# A nanobody interface with a trafficking protein

The target was the trafficking protein particle complex subunit 13 N-terminal domain-containing protein of Rubroshorea leprosula.

Target sequence: MGLSGLLVLPQSFGAIYLGETFCSYISINNSSNYEVRDIIIKAEIQTERQRILLLDTSKSPVESIRAGGRYDFIVEHDVKELGAHTPVCTALYNDGDGERKYLPQFFKFIVSNPLSVRTKVRAVKVG

Starting nanobody, numbered sequentially: EVQLVESGGGVVQPGGSLRLSCAASGSIINGFTSAWYRQAPGKQRELVALIDHDGETWSADSVKGRFTISRVNAKDTVYLQMNSLRPEDTALYYCYMFVISPADESEYWGQGTLVTVSS

Computed backbone of the complex, before any changes:
Amino acid sequence: MGLSGLLVLPQSFGAIYLGETFCSYISINNSSNYEVRDIIIKAEIQTERQRILLLDTSKSPVESIRAGGRYDFIVEHDVKELGAHTPVCTALYNDGDGERKYLPQFFKFIVSNPLSVRTKVRAVKVG
Amino acid sequence: EVQLVESGGGVVQPGGSLRLSCAASGSIINGFTSAWYRQAPGKQRELVALIDHDGETWSADSVKGRFTISRVNAKDTVYLQMNSLRPEDTALYYCYMFVISPADESEYWGQGTLVTVSS
Repeated sequence: MGLSGLLVLPQSFGAIYLGETFCSYISINNSSNYEVRDIIIKAEIQTERQRILLLDTSKSPVESIRAGGRYDFIVEHDVKELGAHTPVCTALYNDGDGERKYLPQFFKFIVSNPLSVRTKVRAVKVG
Repeated sequence: EVQLVESGGGVVQPGGSLRLSCAASGSIINGFTSAWYRQAPGKQRELVALIDHDGETWSADSVKGRFTISRVNAKDTVYLQMNSLRPEDTALYYCYMFVISPADESEYWGQGTLVTVSS
């Protein structure tokens, strides 16, 4: 019982090529029947070489998400590395009883080098 | 596959200290978040302390100032230093890790280590 997250992948093309822009729509939904508060959201992409920060609300937490409400944002990253990429979105929040809860979400994609092909990947809305 | 091995639980007097440790094994690529939860008899499991991949920490108000979570640089071991223990800290303590692994499963739990604080 608590927050449920929906991390919407960009268009499902199966491949993202070097030099393209990763875009993702992220929706954090409060599907519970109580308000959640003091939400710290962190979104990043982890690659084989580094962690790329996309969003960090730790210094200005989202104050609350009402029952049935949501918090939405868009993240973008110009892809400059080959290999596995793992977008991660996490939330640390107070539930209706004041208990602190942790919600992680992730997915994976592989970046390839098709010589000189360029493609832009677009965010999709929660649907 | 990641396996979490906990140690350091035991029986201690009020005001005493214990240090819990949790070692992760298997094919760990990157430890993302580590945490300690506890479950007292008849209660729901609750988050006690958390440390993320940037080293930022959080601890519950009930243990703030008394419990400290930390992690060794290798990201395979996390600790919970418990000071000024009280009887209400008596619980089964679970190690939790969110990791990126080849097996696609990202959340792991230890089997728990018992802490009993009694006079």

All structures and binding effects described here were computed, not measured.

## CDR1 and the tip of CDR3

In the first step, the F32L/S101F variant was predicted to bind more weakly than the starting design. Binder F32 had rested on target E44, V88 and T90, whereas the smaller leucine met Q46 and V88. Binder position 101 lost its backbone hydrogen bond to target K108. Either edit could have been responsible, and neither was kept.

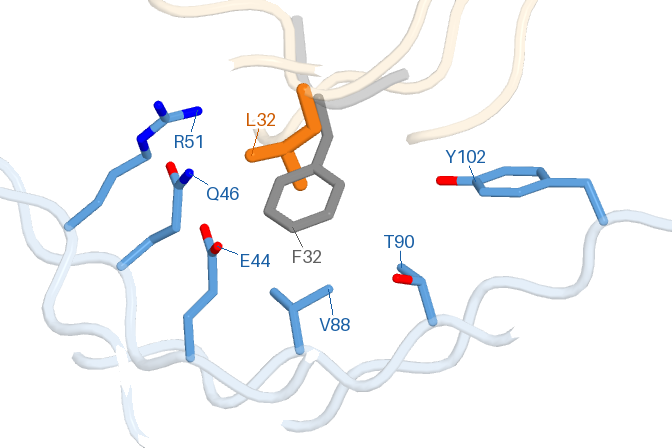
F32L is shown near target E44, Q46, V88 and T90, with the old side chain gray, the new one orange and target residues blue. The close-ups each come from a single predicted structure, whose polar contacts are dashed; the text counts only contacts that most of the models share.

The pair S101R/E105A improved predicted binding and became the working design. The pose shifted: the backbone at binder 101 bonded to target T86 instead of K108, and binder P102 reached target T47 and E48. Binder A105 settled on target F106, where glutamate had made no lasting contact. A methyl group suits an aromatic surface, although this step could not divide the credit.

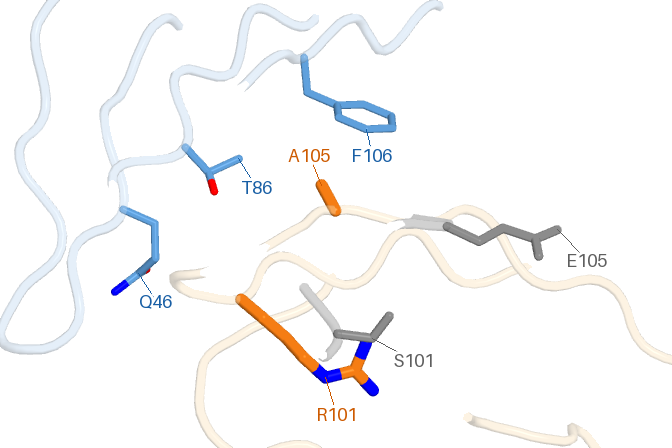
S101R and E105A are shown near target T86 and F106, with the old binder laid onto the new pose.

After A105G, the modelled binder held the target more loosely, so alanine stayed. Glycine only grazed target F106, and the new contacts of binder R101 and P102 disappeared. The alanine methyl probably helped seat the loop, through packing or by restraining the backbone.

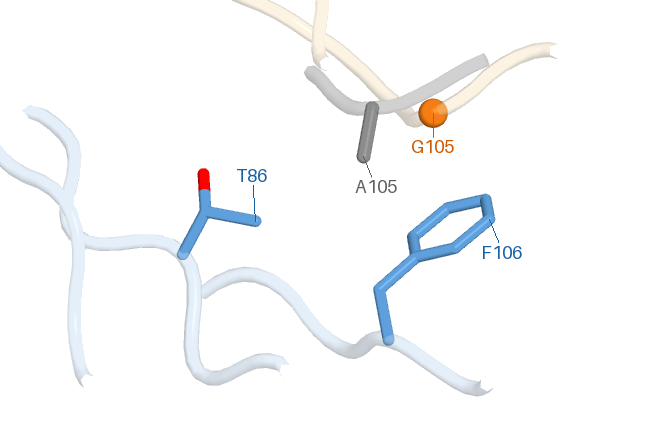
A105G is shown near target T86 and F106.

## CDR2 and the length of CDR3

Variant E56N/V99Q/A103R/S106N showed a loss in predicted affinity and was dropped. Binder R103 gained a salt bridge to target E48 but gave up a backbone bond to target K108, while neutral binder N56 lost the salt bridge to target K42. Binder Q99 and N106 had no stable partners. The losses may have outweighed the new charge pair.

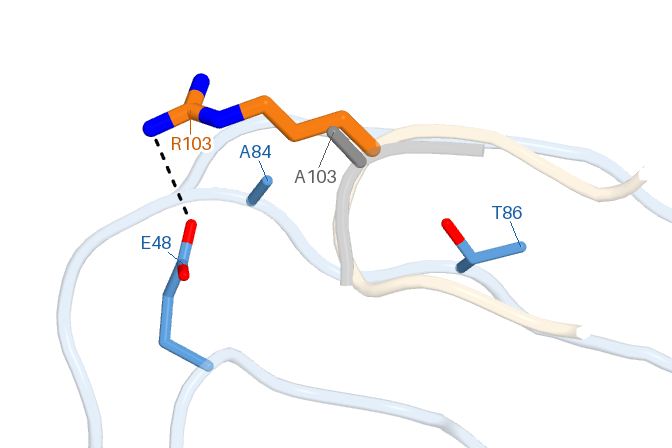
A103R is shown near target E48, A84 and T86.

According to the structural model, L50P/E56D/P102T/S106L greatly decreased binding, and the set was discarded. The variant could not be placed reliably, so its contacts were unknown. Binder L50 had lain against target L92 and Y102, and proline there could have distorted the supporting strand.

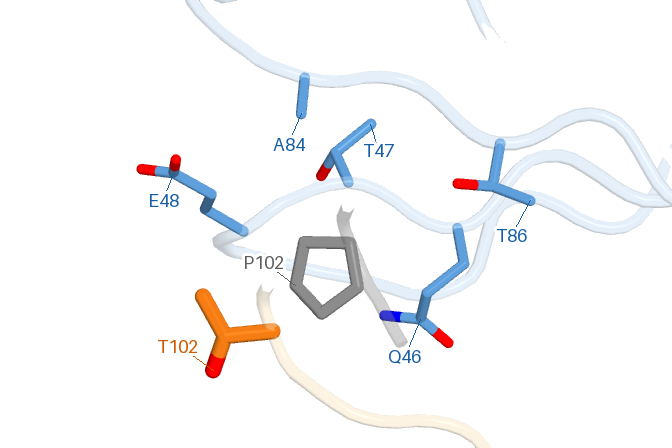
P102T is shown near target T47, E48 and T86, with the variant laid onto the earlier pose.

Predicted binding after N30H/L50G/E56K/F98S was much weaker, again without a dependable pose, and the working design stood. The edits removed binder L50 and F98, the latter of which had covered target V88, T90, P104 and F106. They also reversed a charge that had paired with target K42. Lost hydrophobic packing and repulsion were both plausible causes.

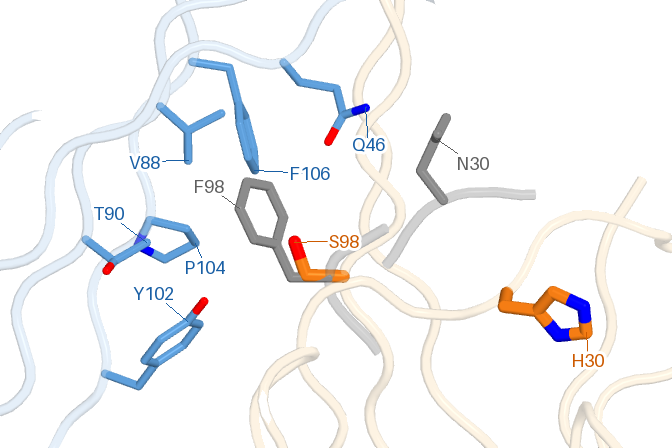
F98S and N30H are shown with target V88, T90, P104 and F106.

The D104G variant was predicted to bind more tightly than the working design, and replaced it. Aspartate had only brushed target T86 and K108, whereas the glycine backbone hydrogen-bonded to T86. Binder P102 also gained a main-chain bond to target H85. Glycine's small size and flexibility probably let the loop fit this strand more closely.

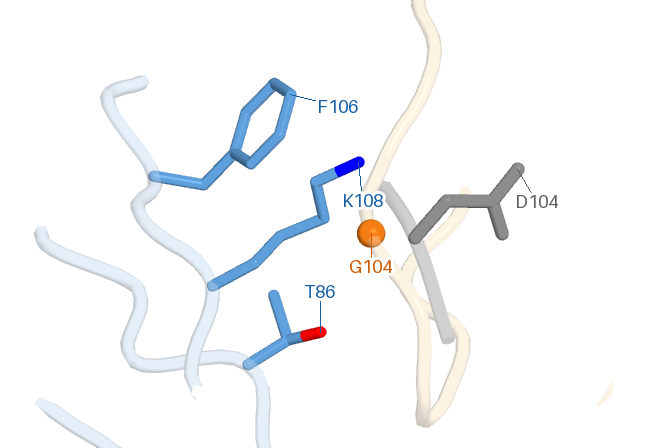
D104G is shown near target T86, F106 and K108.

## The target's hydrophobic patch and its borders

The pair L50W/I100L sharply impaired predicted binding and was rejected. Binder W50 still met target L92 and Y102, and binder L100 added target T86 to Q46 and V88. Although binder D54 lost a salt bridge to target R51, the contacts did not explain so large a decline.

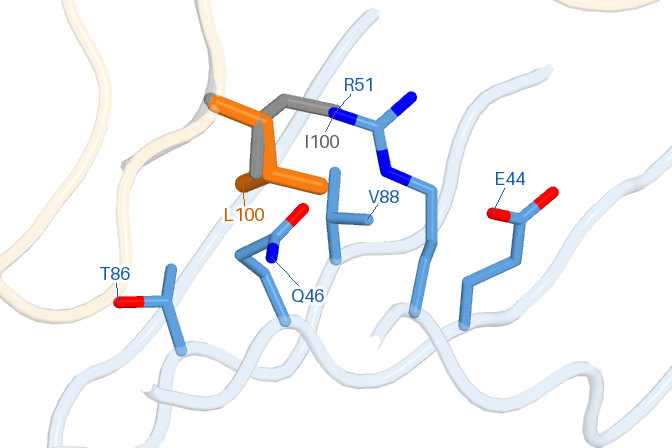
I100L is shown near target Q46, T86 and V88.

After F98G/G104F, the binder was expected to hold on far more loosely, and neither edit survived. Removing the ring at binder 98 ended its packing on target V88 and P104, while binder F104 lost the backbone bond to target T86. Bulk had apparently left a useful position and entered an unsuitable one, though the effects were not separated.

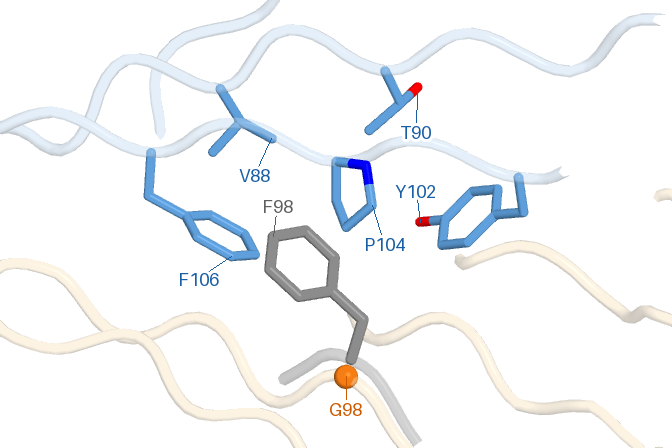
F98G is shown near target V88, P104 and F106.

Variant D52N/Y96I/R101I/E107R showed a large loss in computed affinity and was set aside. No trustworthy pose emerged. Binder D52 had formed a salt bridge with target K42, and binder Y96 had leaned on target Y102, so the missing charge and ring were reasonable suspects.

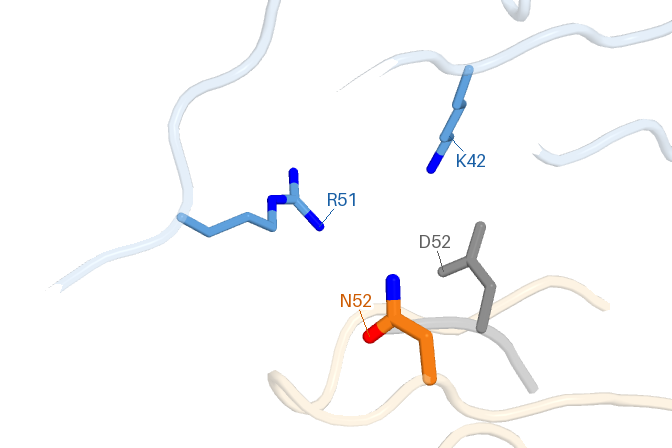
D52N is shown near target K42 and R51.

In the model, Y96R/P102V/G104R/A105L greatly decreased binding, leaving the working design unchanged. The pose moved, and although binder L105 still lay on target F106, binder R96 lost target Y102. Binder positions 102 and 104 surrendered their backbone bonds to the target's H85–T86 stretch, suggesting that the loop had come unseated.

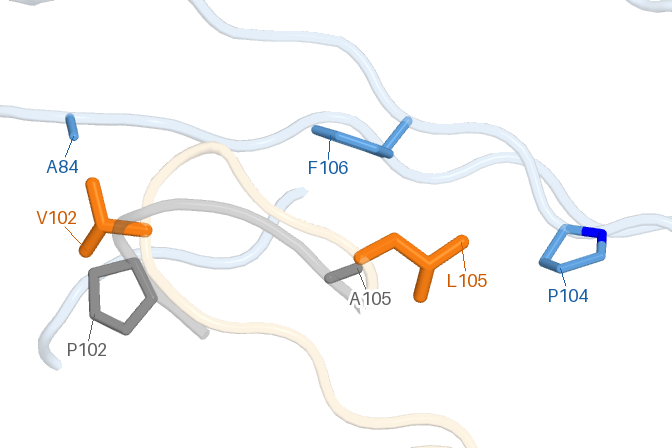
P102V and A105L are shown near target A84, P104 and F106, with the old binder laid onto the new pose.

## The edges of the interface

Predicted binding after F32Y/W58D/I100V/P102A was stronger, and all four edits were carried forward. Binder D58 formed a salt bridge with target R100, against which tryptophan had simply packed. Binder V100 added target R51 and T86 to its neighbours, while binder A102 reached target A84 and moved its main-chain pairing from H85 to T86. Binder Y32, like the phenylalanine it replaced, had no persistent contact. Charge matching and a closer loop fit may both have contributed.

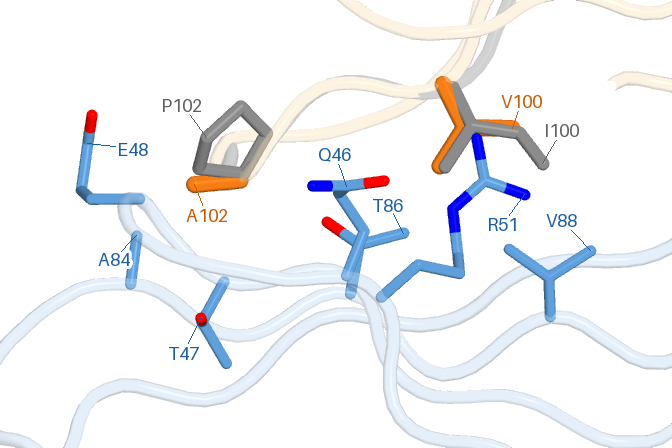
P102A and I100V are shown near target Q46, R51, A84, T86 and V88.

The A103K variant and the working design were predicted to bind about equally, so alanine remained. Lysine packed against target A84, which alanine had only skimmed, but binder A102 lost its main-chain pairing with target T86. The changes may have cancelled.

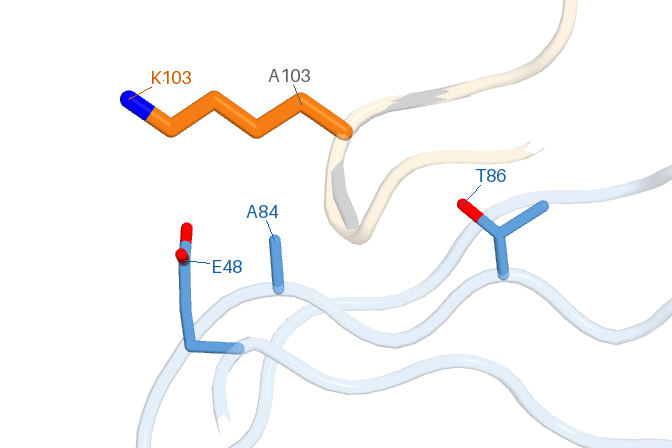
A103K is shown near target E48, A84 and T86.

The pair T33D/A102G hardly moved predicted binding and was not adopted. Binder D33 added a hydrogen bond to target Y102. Binder G102 lost the packing on target T47, E48 and A84 but made backbone bonds to H85 and T86. Either the edits offset each other or neither mattered much.

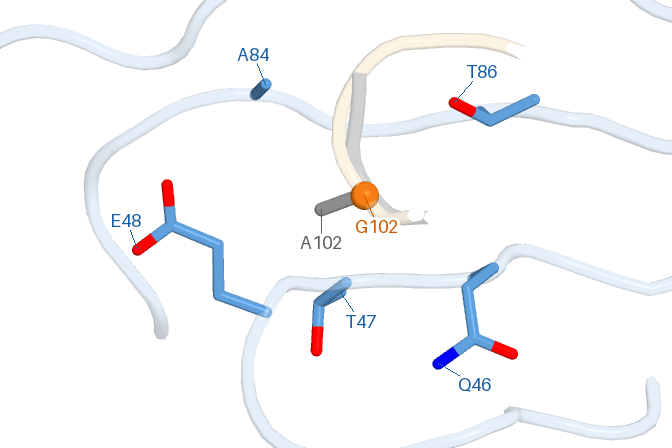
A102G is shown near target T47, E48, A84 and T86.

After G31Q, the modelled binder held on about as tightly as before, and glycine was retained. Both residues bonded to target R51 through the backbone, which probably made the side chain unimportant.

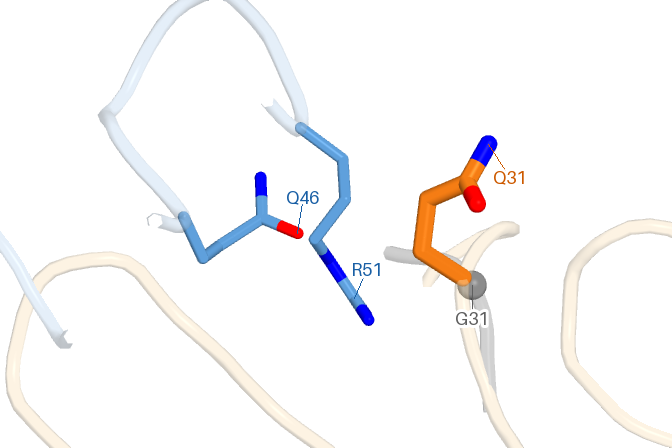
G31Q is shown near target Q46 and R51.

## The whole interface

The best design carried F32Y, W58D, I100V, S101R, P102A, D104G and E105A. It was predicted to bind far better than the start, with a confidently modelled interface.

Final sequence: EVQLVESGGGVVQPGGSLRLSCAASGSIINGYTSAWYRQAPGKQRELVALIDHDGETDSADSVKGRFTISRVNAKDTVYLQMNSLRPEDTALYYCYMFVVRAAGASEYWGQGTLVTVSS

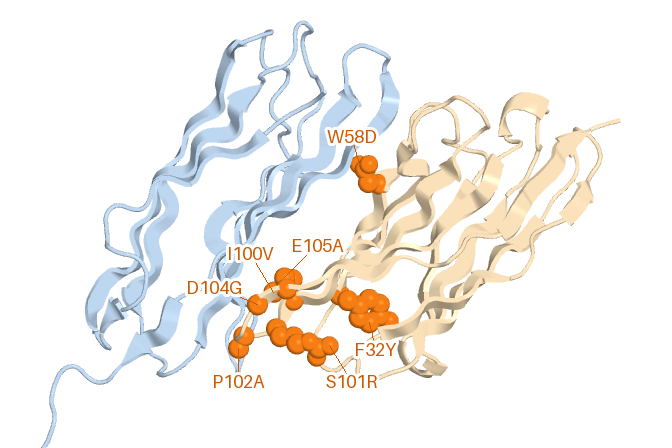
The final complex is shown with the target pale blue, the binder pale orange and side chains that differ from the start as orange spheres.

The predictions favored a hydrophobic centre, with binder L50, Y96 and F98 covering target L92, Y102, V88 and P104. Beside it, acidic binder D52 and D54 faced target K42, binder D58 faced target R100, and binder H53 hydrogen-bonded to target E44 and R51.

In CDR3, they favored small residues that let the backbone bond to target T86. The clearest evidence, from single edits, supported glycine at binder 104 and alanine at binder 105, the latter against target F106. Changes to avoid, though seen only in combinations, included replacing binder L50, removing the rings at 96 or 98, putting bulk at 104, and neutralizing or reversing the acids at 52 and 56.